# Mutating a minibinder against a bacterial ParE-like toxin domain-containing protein

Target sequence: MKHLTLPRFWQCYHQLPKEIQALADKNYELLKVDPYHPSLHFKKVGRRKQLQSVRVGDSYRALGVEKSEGIVWFWIGTHGDYDAILAQK

Starting binder: SLDETVYDIDVFVVDSNNKQAIRDADLIFKKDGSPSLIITDEDGNEIKATPNKKIKSDSEHVFYFEDEKGNVLEVPILDNDEAEQALQRYFKQ

In silico complex, binder last:
Amino acid sequence: MKHLTLPRFWQCYHQLPKEIQALADKNYELLKVDPYHPSLHFKKVGRRKQLQSVRVGDSYRALGVEKSEGIVWFWIGTHGDYDAILAQK
Amino acid sequence: SLDETVYDIDVFVVDSNNKQAIRDADLIFKKDGSPSLIITDEDGNEIKATPNKKIKSDSEHVFYFEDEKGNVLEVPILDNDEAEQALQRYFKQ
């Protein structure tokens, strides 16, 4: 499974605390070798089957969408902003 | 119009206040092949946008539109591969 990132993801990533950036890097490596590791909580979310999430520590989340070539990660941010994104329509 | 193709899509948007949301949108391809995008905001208002070809995307999954006020919208399509492929074809021209 390929993992791709969009420009918006990196804009969000660079706004994170540096320790969270390092944890996101670690979780990306883990996602590639053991995607069902319990610490990731890699799962489908929201009302669309294509939307995917992972945890980045206790307080951060990343969002991606499943495409034919892999998962395209478009956002990373706080758990609160994640909840707001998923609750709104 | 019978000659327009309309896709009902979800898009991820960031507004001028940095508010981030997944919105319902209509992507409409007109007879001449040009797309327009209509996004419903949180207040129920329609935001109408047309392609911005001045910005070259580094990703086949992100498209740039411009609203009527000149604001640039960075648009990933989250849920419709056919709509995405149609935009890919348009922006490659």

All structures and binding effects here are computed predictions, and experiments might show something different.

## Trial 1

Is the binder double mutation D10->Q + D79->E beneficial, detrimental or neutral?

Result: Neutral in the prediction, so the starting design remains the current lead. Binder D10 (strand 1) and D79 (strand 6) both form salt bridges with target R48. Q10 loses its bridge while E79 keeps one, suggesting that R48 can spare an acidic partner.

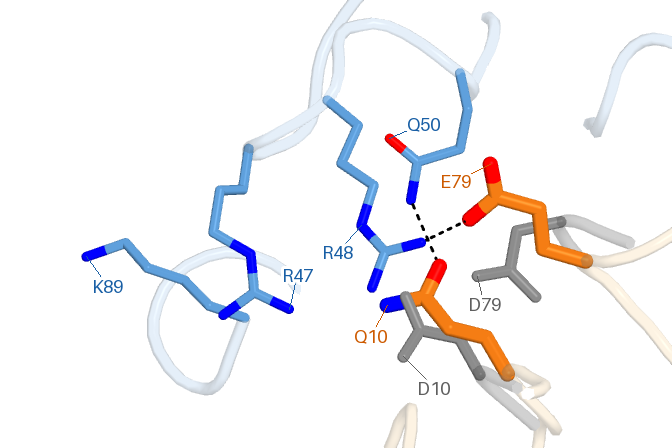
D10->Q + D79->E near target R47, R48, Q50 and K89, with old side chains gray, new ones orange and target residues blue. In every panel, a dashed line is a polar contact in that particular model; the text counts only contacts that most of the models share.

## Trial 2

What happens to affinity when I22->Q + L78->F is introduced?

Result: Predicted affinity falls sharply, and the pair is dropped. Binder I22 (strand 2) rests on target I85, and L78 (strand 6) on target V65 and F74. The variant cannot be placed reliably, so added polarity at 22 and added bulk at 78 are only possible causes.

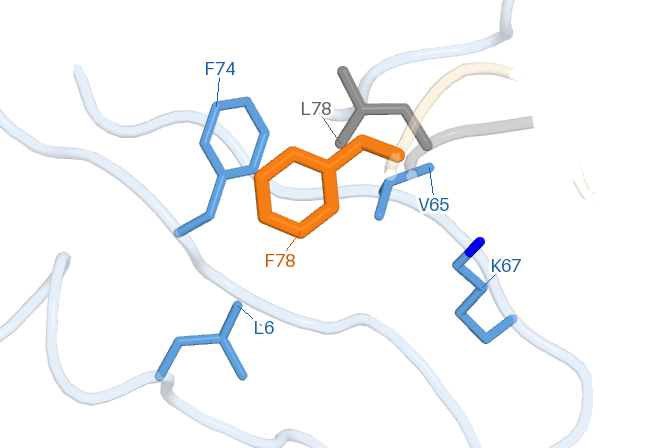
L78->F beside target L6, V65, K67 and F74.

## Trial 3

Is D10->T + E84->L any cause for concern?

Result: Yes, binding is predicted to worsen, and the current lead stays. The mutations remove the acids that pair with target R48 and, from binder helix 1, target K67. Lost charge attraction is plausible, but the new binding geometry is uncertain and neither mutation is isolated.

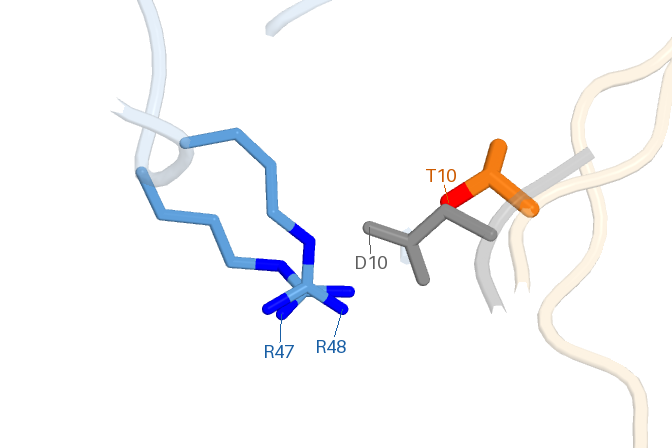
D10->T near target R47 and R48, with the variant overlaid on the earlier design's pose.

## Trial 4

Would the E42->K variant bind more weakly than the current lead, or more strongly?

Result: Probably neither; the predictions are roughly equal, and it is not kept. Binder E42 lies in a loop with no lasting target contact, and lysine only grazes target Q88. Binder R23 gains a hydrogen bond to that residue's backbone, without evident benefit.

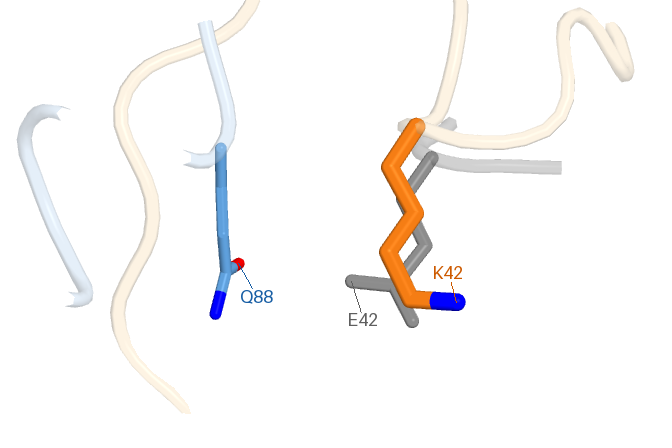
E42->K near target Q88, with the old binder overlaid on the new pose.

## Trial 5

With P76->L + D79->W, would you call the binder stronger or weaker?

Result: Much stronger, as modelled, and this becomes the current lead. On strand 6, L76 keeps proline's contact with target L6 and also reaches target F74. W79 trades the salt bridge to target R48 for packing against target K49, Q50 and L51, plus a hydrogen bond to the Q50 backbone. Binder D24 also loses its R48 bridge. Burying more nonpolar surface probably outweighs these losses, though the credit cannot be divided between the mutations.

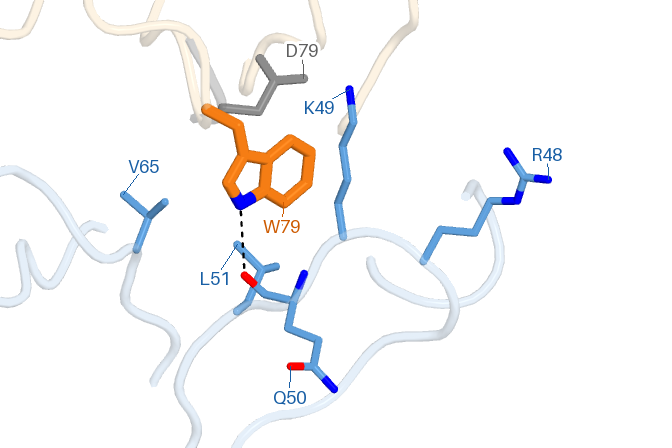
D79->W among target R48, K49, Q50, L51 and V65.

## Trial 6

Is Q20->F a favorable change for binding?

Result: Yes, it is predicted to be favorable and joins the current lead. Binder Q20, on strand 2, hydrogen-bonds to target W75. Phenylalanine instead nestles against target C12, W75 and I85, a largely nonpolar patch that appears to suit a ring better than an amide.

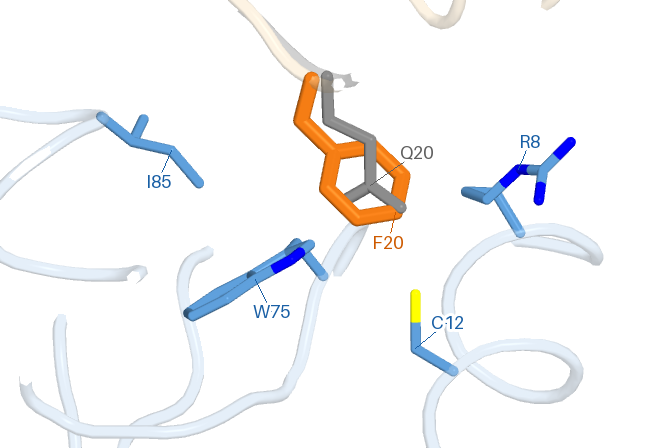
Q20->F beside target R8, C12, W75 and I85.

## Trial 7

Which label fits I22->E + W79->Q: beneficial, detrimental or neutral?

Result: Detrimental in the prediction, so neither is kept. Binder E22 gains a hydrogen bond to target Q50 but puts a charge against nonpolar target I85. Q79 lies against target R48, giving up tryptophan's contacts with target K49, Q50, L51 and V65. The new polar interactions apparently fail to replace the lost packing.

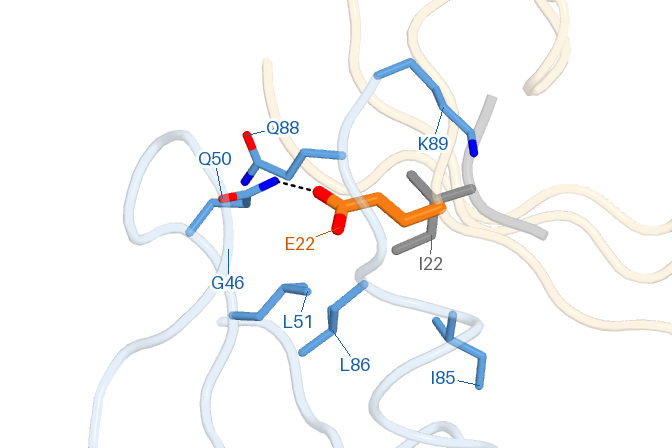
I22->E near target Q50, L51, I85, Q88 and K89.

## Trial 8

How does affinity respond to R23->L?

Result: Computed affinity holds steady, and the current lead stays. This strand 2 position loses its hydrogen bond to target Q88. That bond may matter little, or reshuffled salt bridges from binder D8, D10 and D24 may compensate.

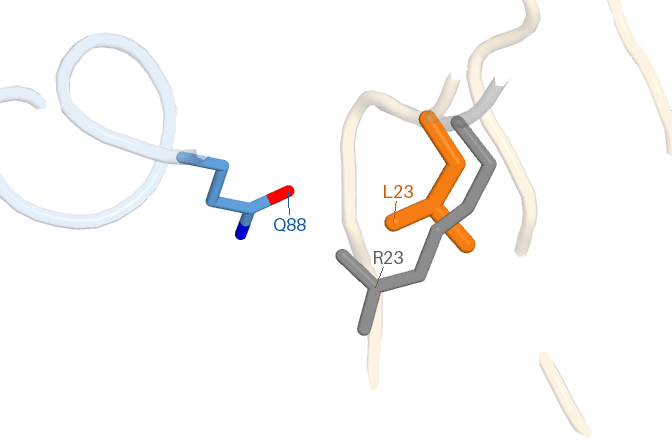
R23->L near target Q88.

## Trial 9

Is there any reason to worry about D10->E + E42->K?

Result: No, binding is predicted to improve, and both enter the current lead. Binder D10, by now paired with target K49 and K89, becomes a longer acid that bridges to target R48 and hydrogen-bonds to target Q50. Binder D24 also gains a bridge to target R47. K42 makes no stable contact and was neutral alone in trial 4, so E10 is the likelier contributor.

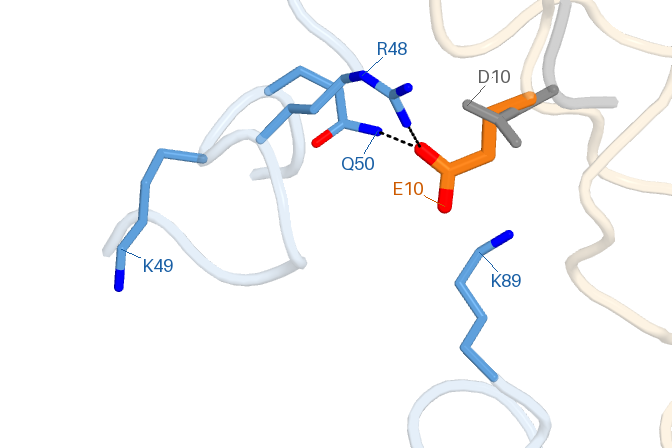
D10->E among target R48, K49, Q50 and K89.

## Trial 10

Would N18->G + D58->E bind more weakly or more strongly than the current lead?

Result: About equally, by prediction, so the pair is left out. Glycine on strand 2 removes a faint contact with target R8, while loop residue E58 settles more closely against target P7. Both effects may be small, or they may cancel.

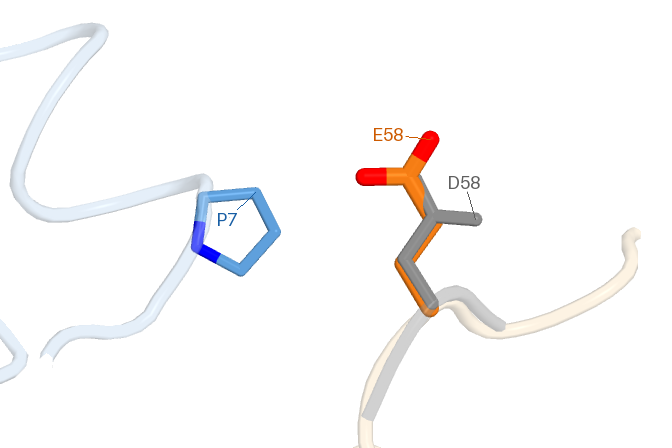
D58->E beside target P7.

## Trial 11

Does I55->P make a stronger or a weaker binder?

Result: Neither; modelled binding is comparable, and I55 stays. Neither side chain engages the target from this loop, which probably explains the tolerance. Binder R23 loses its hydrogen bond to target Q88, again at no apparent cost.

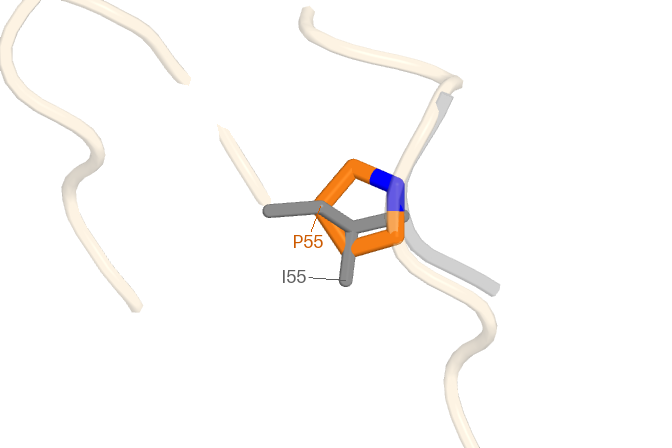
I55->P, with no target residue close enough to draw.

## Trial 12

Could you say whether D81->N favors binding?

Result: It is predicted to be neutral and is not adopted. Binder D81, on helix 1, only skims target K67, and asparagine likewise skims target E66 and K67. The charge seems to contribute little here.

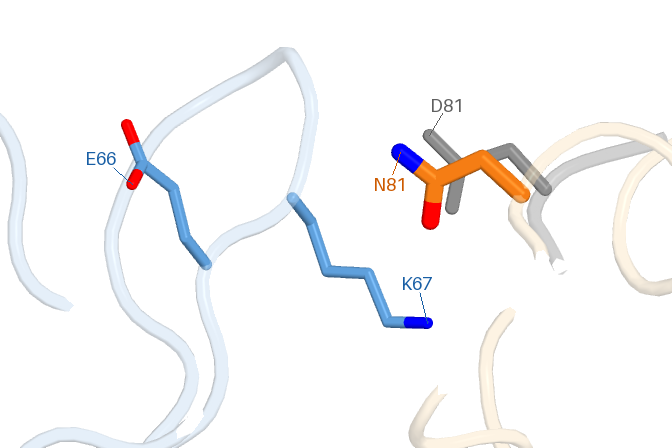
D81->N near target E66 and K67.

## Trial 13

Is E10->K + E60->F beneficial, detrimental or neutral?

Result: Detrimental, as computed, and the current lead stands. K10 forfeits the bonds to target R48 and Q50 and brings a positive charge near target R47. In a binder loop, F60 removes an acid close to target E69 but makes little contact. The charge reversal plausibly costs more than that relief returns, although neither is tested alone.

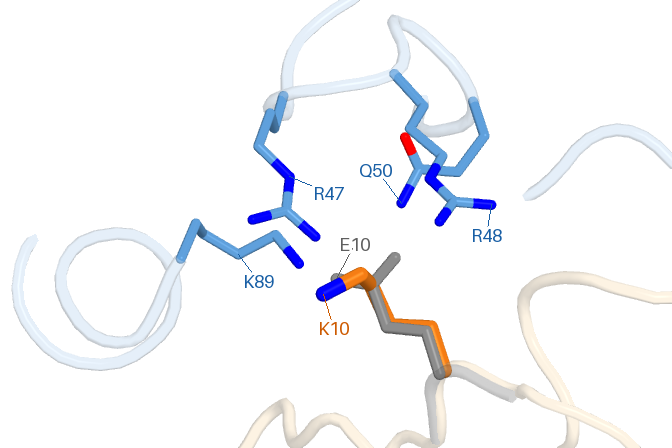
E10->K near target R47, R48, Q50 and K89.

## Trial 14

What does I22->W + L76->E do to affinity?

Result: Predicted affinity drops steeply, and both are discarded. W22 keeps contact with target I85 and adds target L51, L86 and K89. E76 loses target F74 and sets a carboxylate against target L6, while binder F12 and L78 also lose some packing. Burying a charge, or displacing neighbors with a large ring, could outweigh the extra contacts.

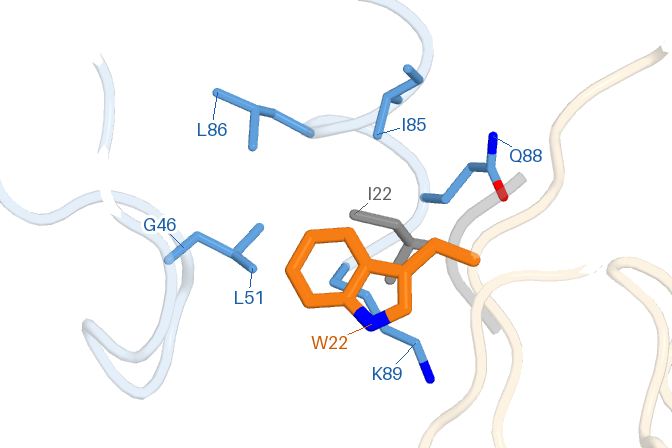
I22->W among target L51, I85, L86, Q88 and K89.

## Trial 15

Does A21->M + R23->Q give any cause for concern?

Result: No, predicted binding is about the same, and the current lead stays. On strand 2, methionine brushes target Q88 just as alanine does. Q23 still leans on Q88 and moves its hydrogen bond to the backbone of target K89, apparently an even exchange.

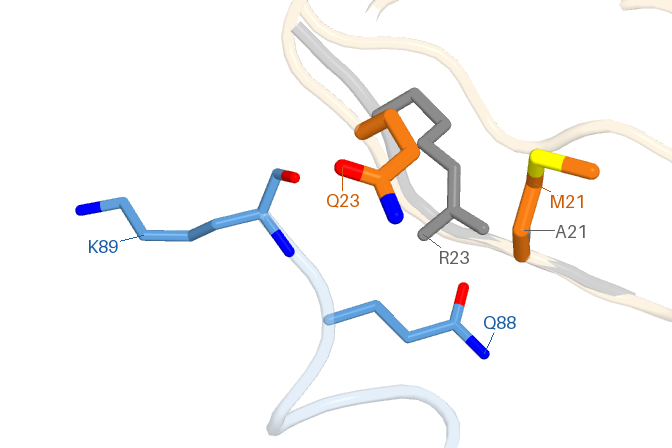
A21->M + R23->Q beside target Q88 and K89.

## Trial 16

Would the binder's E74->L variant hold the target more weakly or more strongly?

Result: Far more weakly, the prediction says, so E74 stays. This strand 6 glutamate forms a salt bridge with target R8, which leucine hardly reaches. Binder F20 also loses contact with target C12, and a new hydrogen bond from binder N18 to R8 does not make up the difference. This single mutation points to the salt bridge as an anchor.

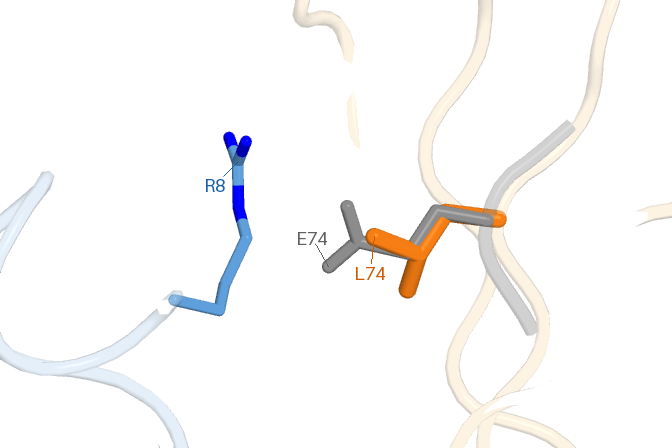
Binder E74->L beside target R8.

## Trial 17

If L78->T were made, would the binder be stronger or weaker?

Result: Neither; it is predicted to be comparable, and L78 stays. Threonine keeps contact with target L51 and V65 but loses target F74, while binder D81 gains a salt bridge to target K67. A smaller side chain seems acceptable here, perhaps helped by that bridge.

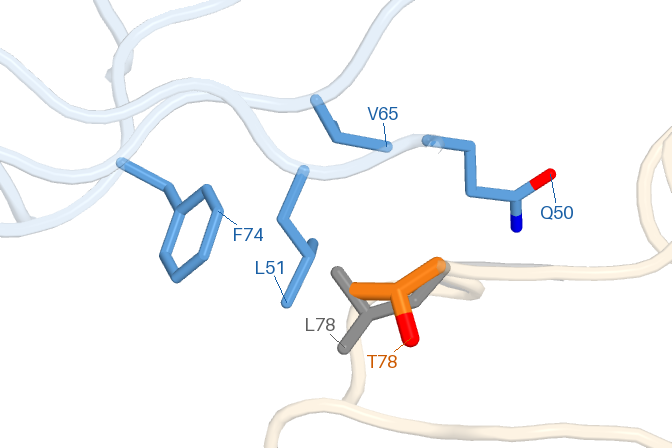
L78->T near target Q50, L51, V65 and F74.

## Trial 18

Is E74->Q + L78->I a favorable change?

Result: No, it is predicted to be unfavorable and is set aside. Binder Q74 replaces the salt bridge to target R8 with a hydrogen bond. I78 touches target L51 and V65, as the tolerated threonine does, so trials 16 and 17 suggest that the missing charge is the main cause.

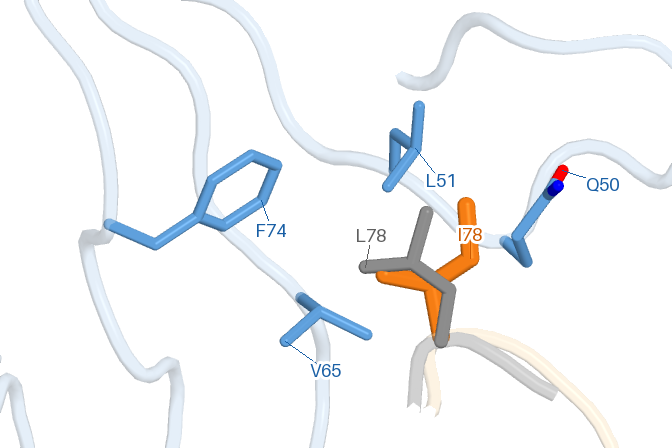
L78->I near target Q50, L51, V65 and F74.

## Trial 19

Which label suits D8->Q + W79->E: beneficial, detrimental or neutral?

Result: Detrimental by prediction, so the current lead is unchanged. On strand 1, Q8 loses only a marginal contact with target R48. Binder W79 now rests on R48, and glutamate keeps that contact while adding a salt bridge and touching target Q50. The contacts do not explain the decline, though losing tryptophan's broad surface may matter.

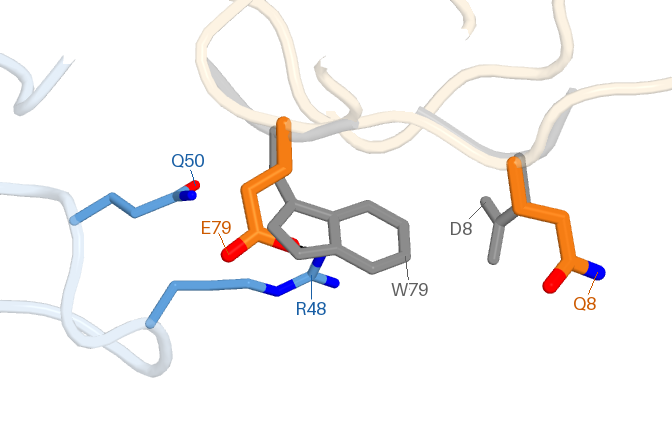
D8->Q + W79->E near target R48 and Q50.

## What this target wants from a binder

The best design carries D10->E + Q20->F + E42->K + P76->L + D79->W and is predicted to bind far better than the start.

Final binder: SLDETVYDIEVFVVDSNNKFAIRDADLIFKKDGSPSLIITDKDGNEIKATPNKKIKSDSEHVFYFEDEKGNVLEVLILWNDEAEQALQRYFKQ

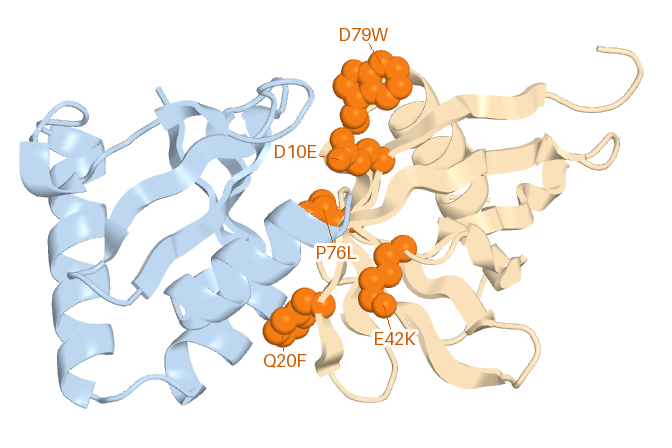
The final complex, with the target pale blue, the binder pale orange and side chains that differ from the start as orange spheres.

The predictions favor a nonpolar strand surface bordered by acids. Binder position 20 prefers phenylalanine to glutamine against target C12, W75 and I85. Leucine at 76, covering target L6 and F74, and tryptophan at 79, beside target R48, are favored as a pair. Binder F12, I22 and L78 extend this surface, although 78 tolerates threonine.

Among the acids, binder E74 opposite target R8 has the clearest support. Glutamate at 10 appears to suit the target's basic loop around R48, and binder E84 pairs with target K67, though it is never tested alone. The mutations tried at binder 18, 21, 23, 42, 55, 58 and 81 seem to matter little.

Above all, the predictions argue against removing the charge at binder 74. With less certainty, since the evidence comes from paired mutations, they also disfavor lysine at 10, polar or very bulky residues at 22, an acid at 76 and a smaller polar residue in place of W79.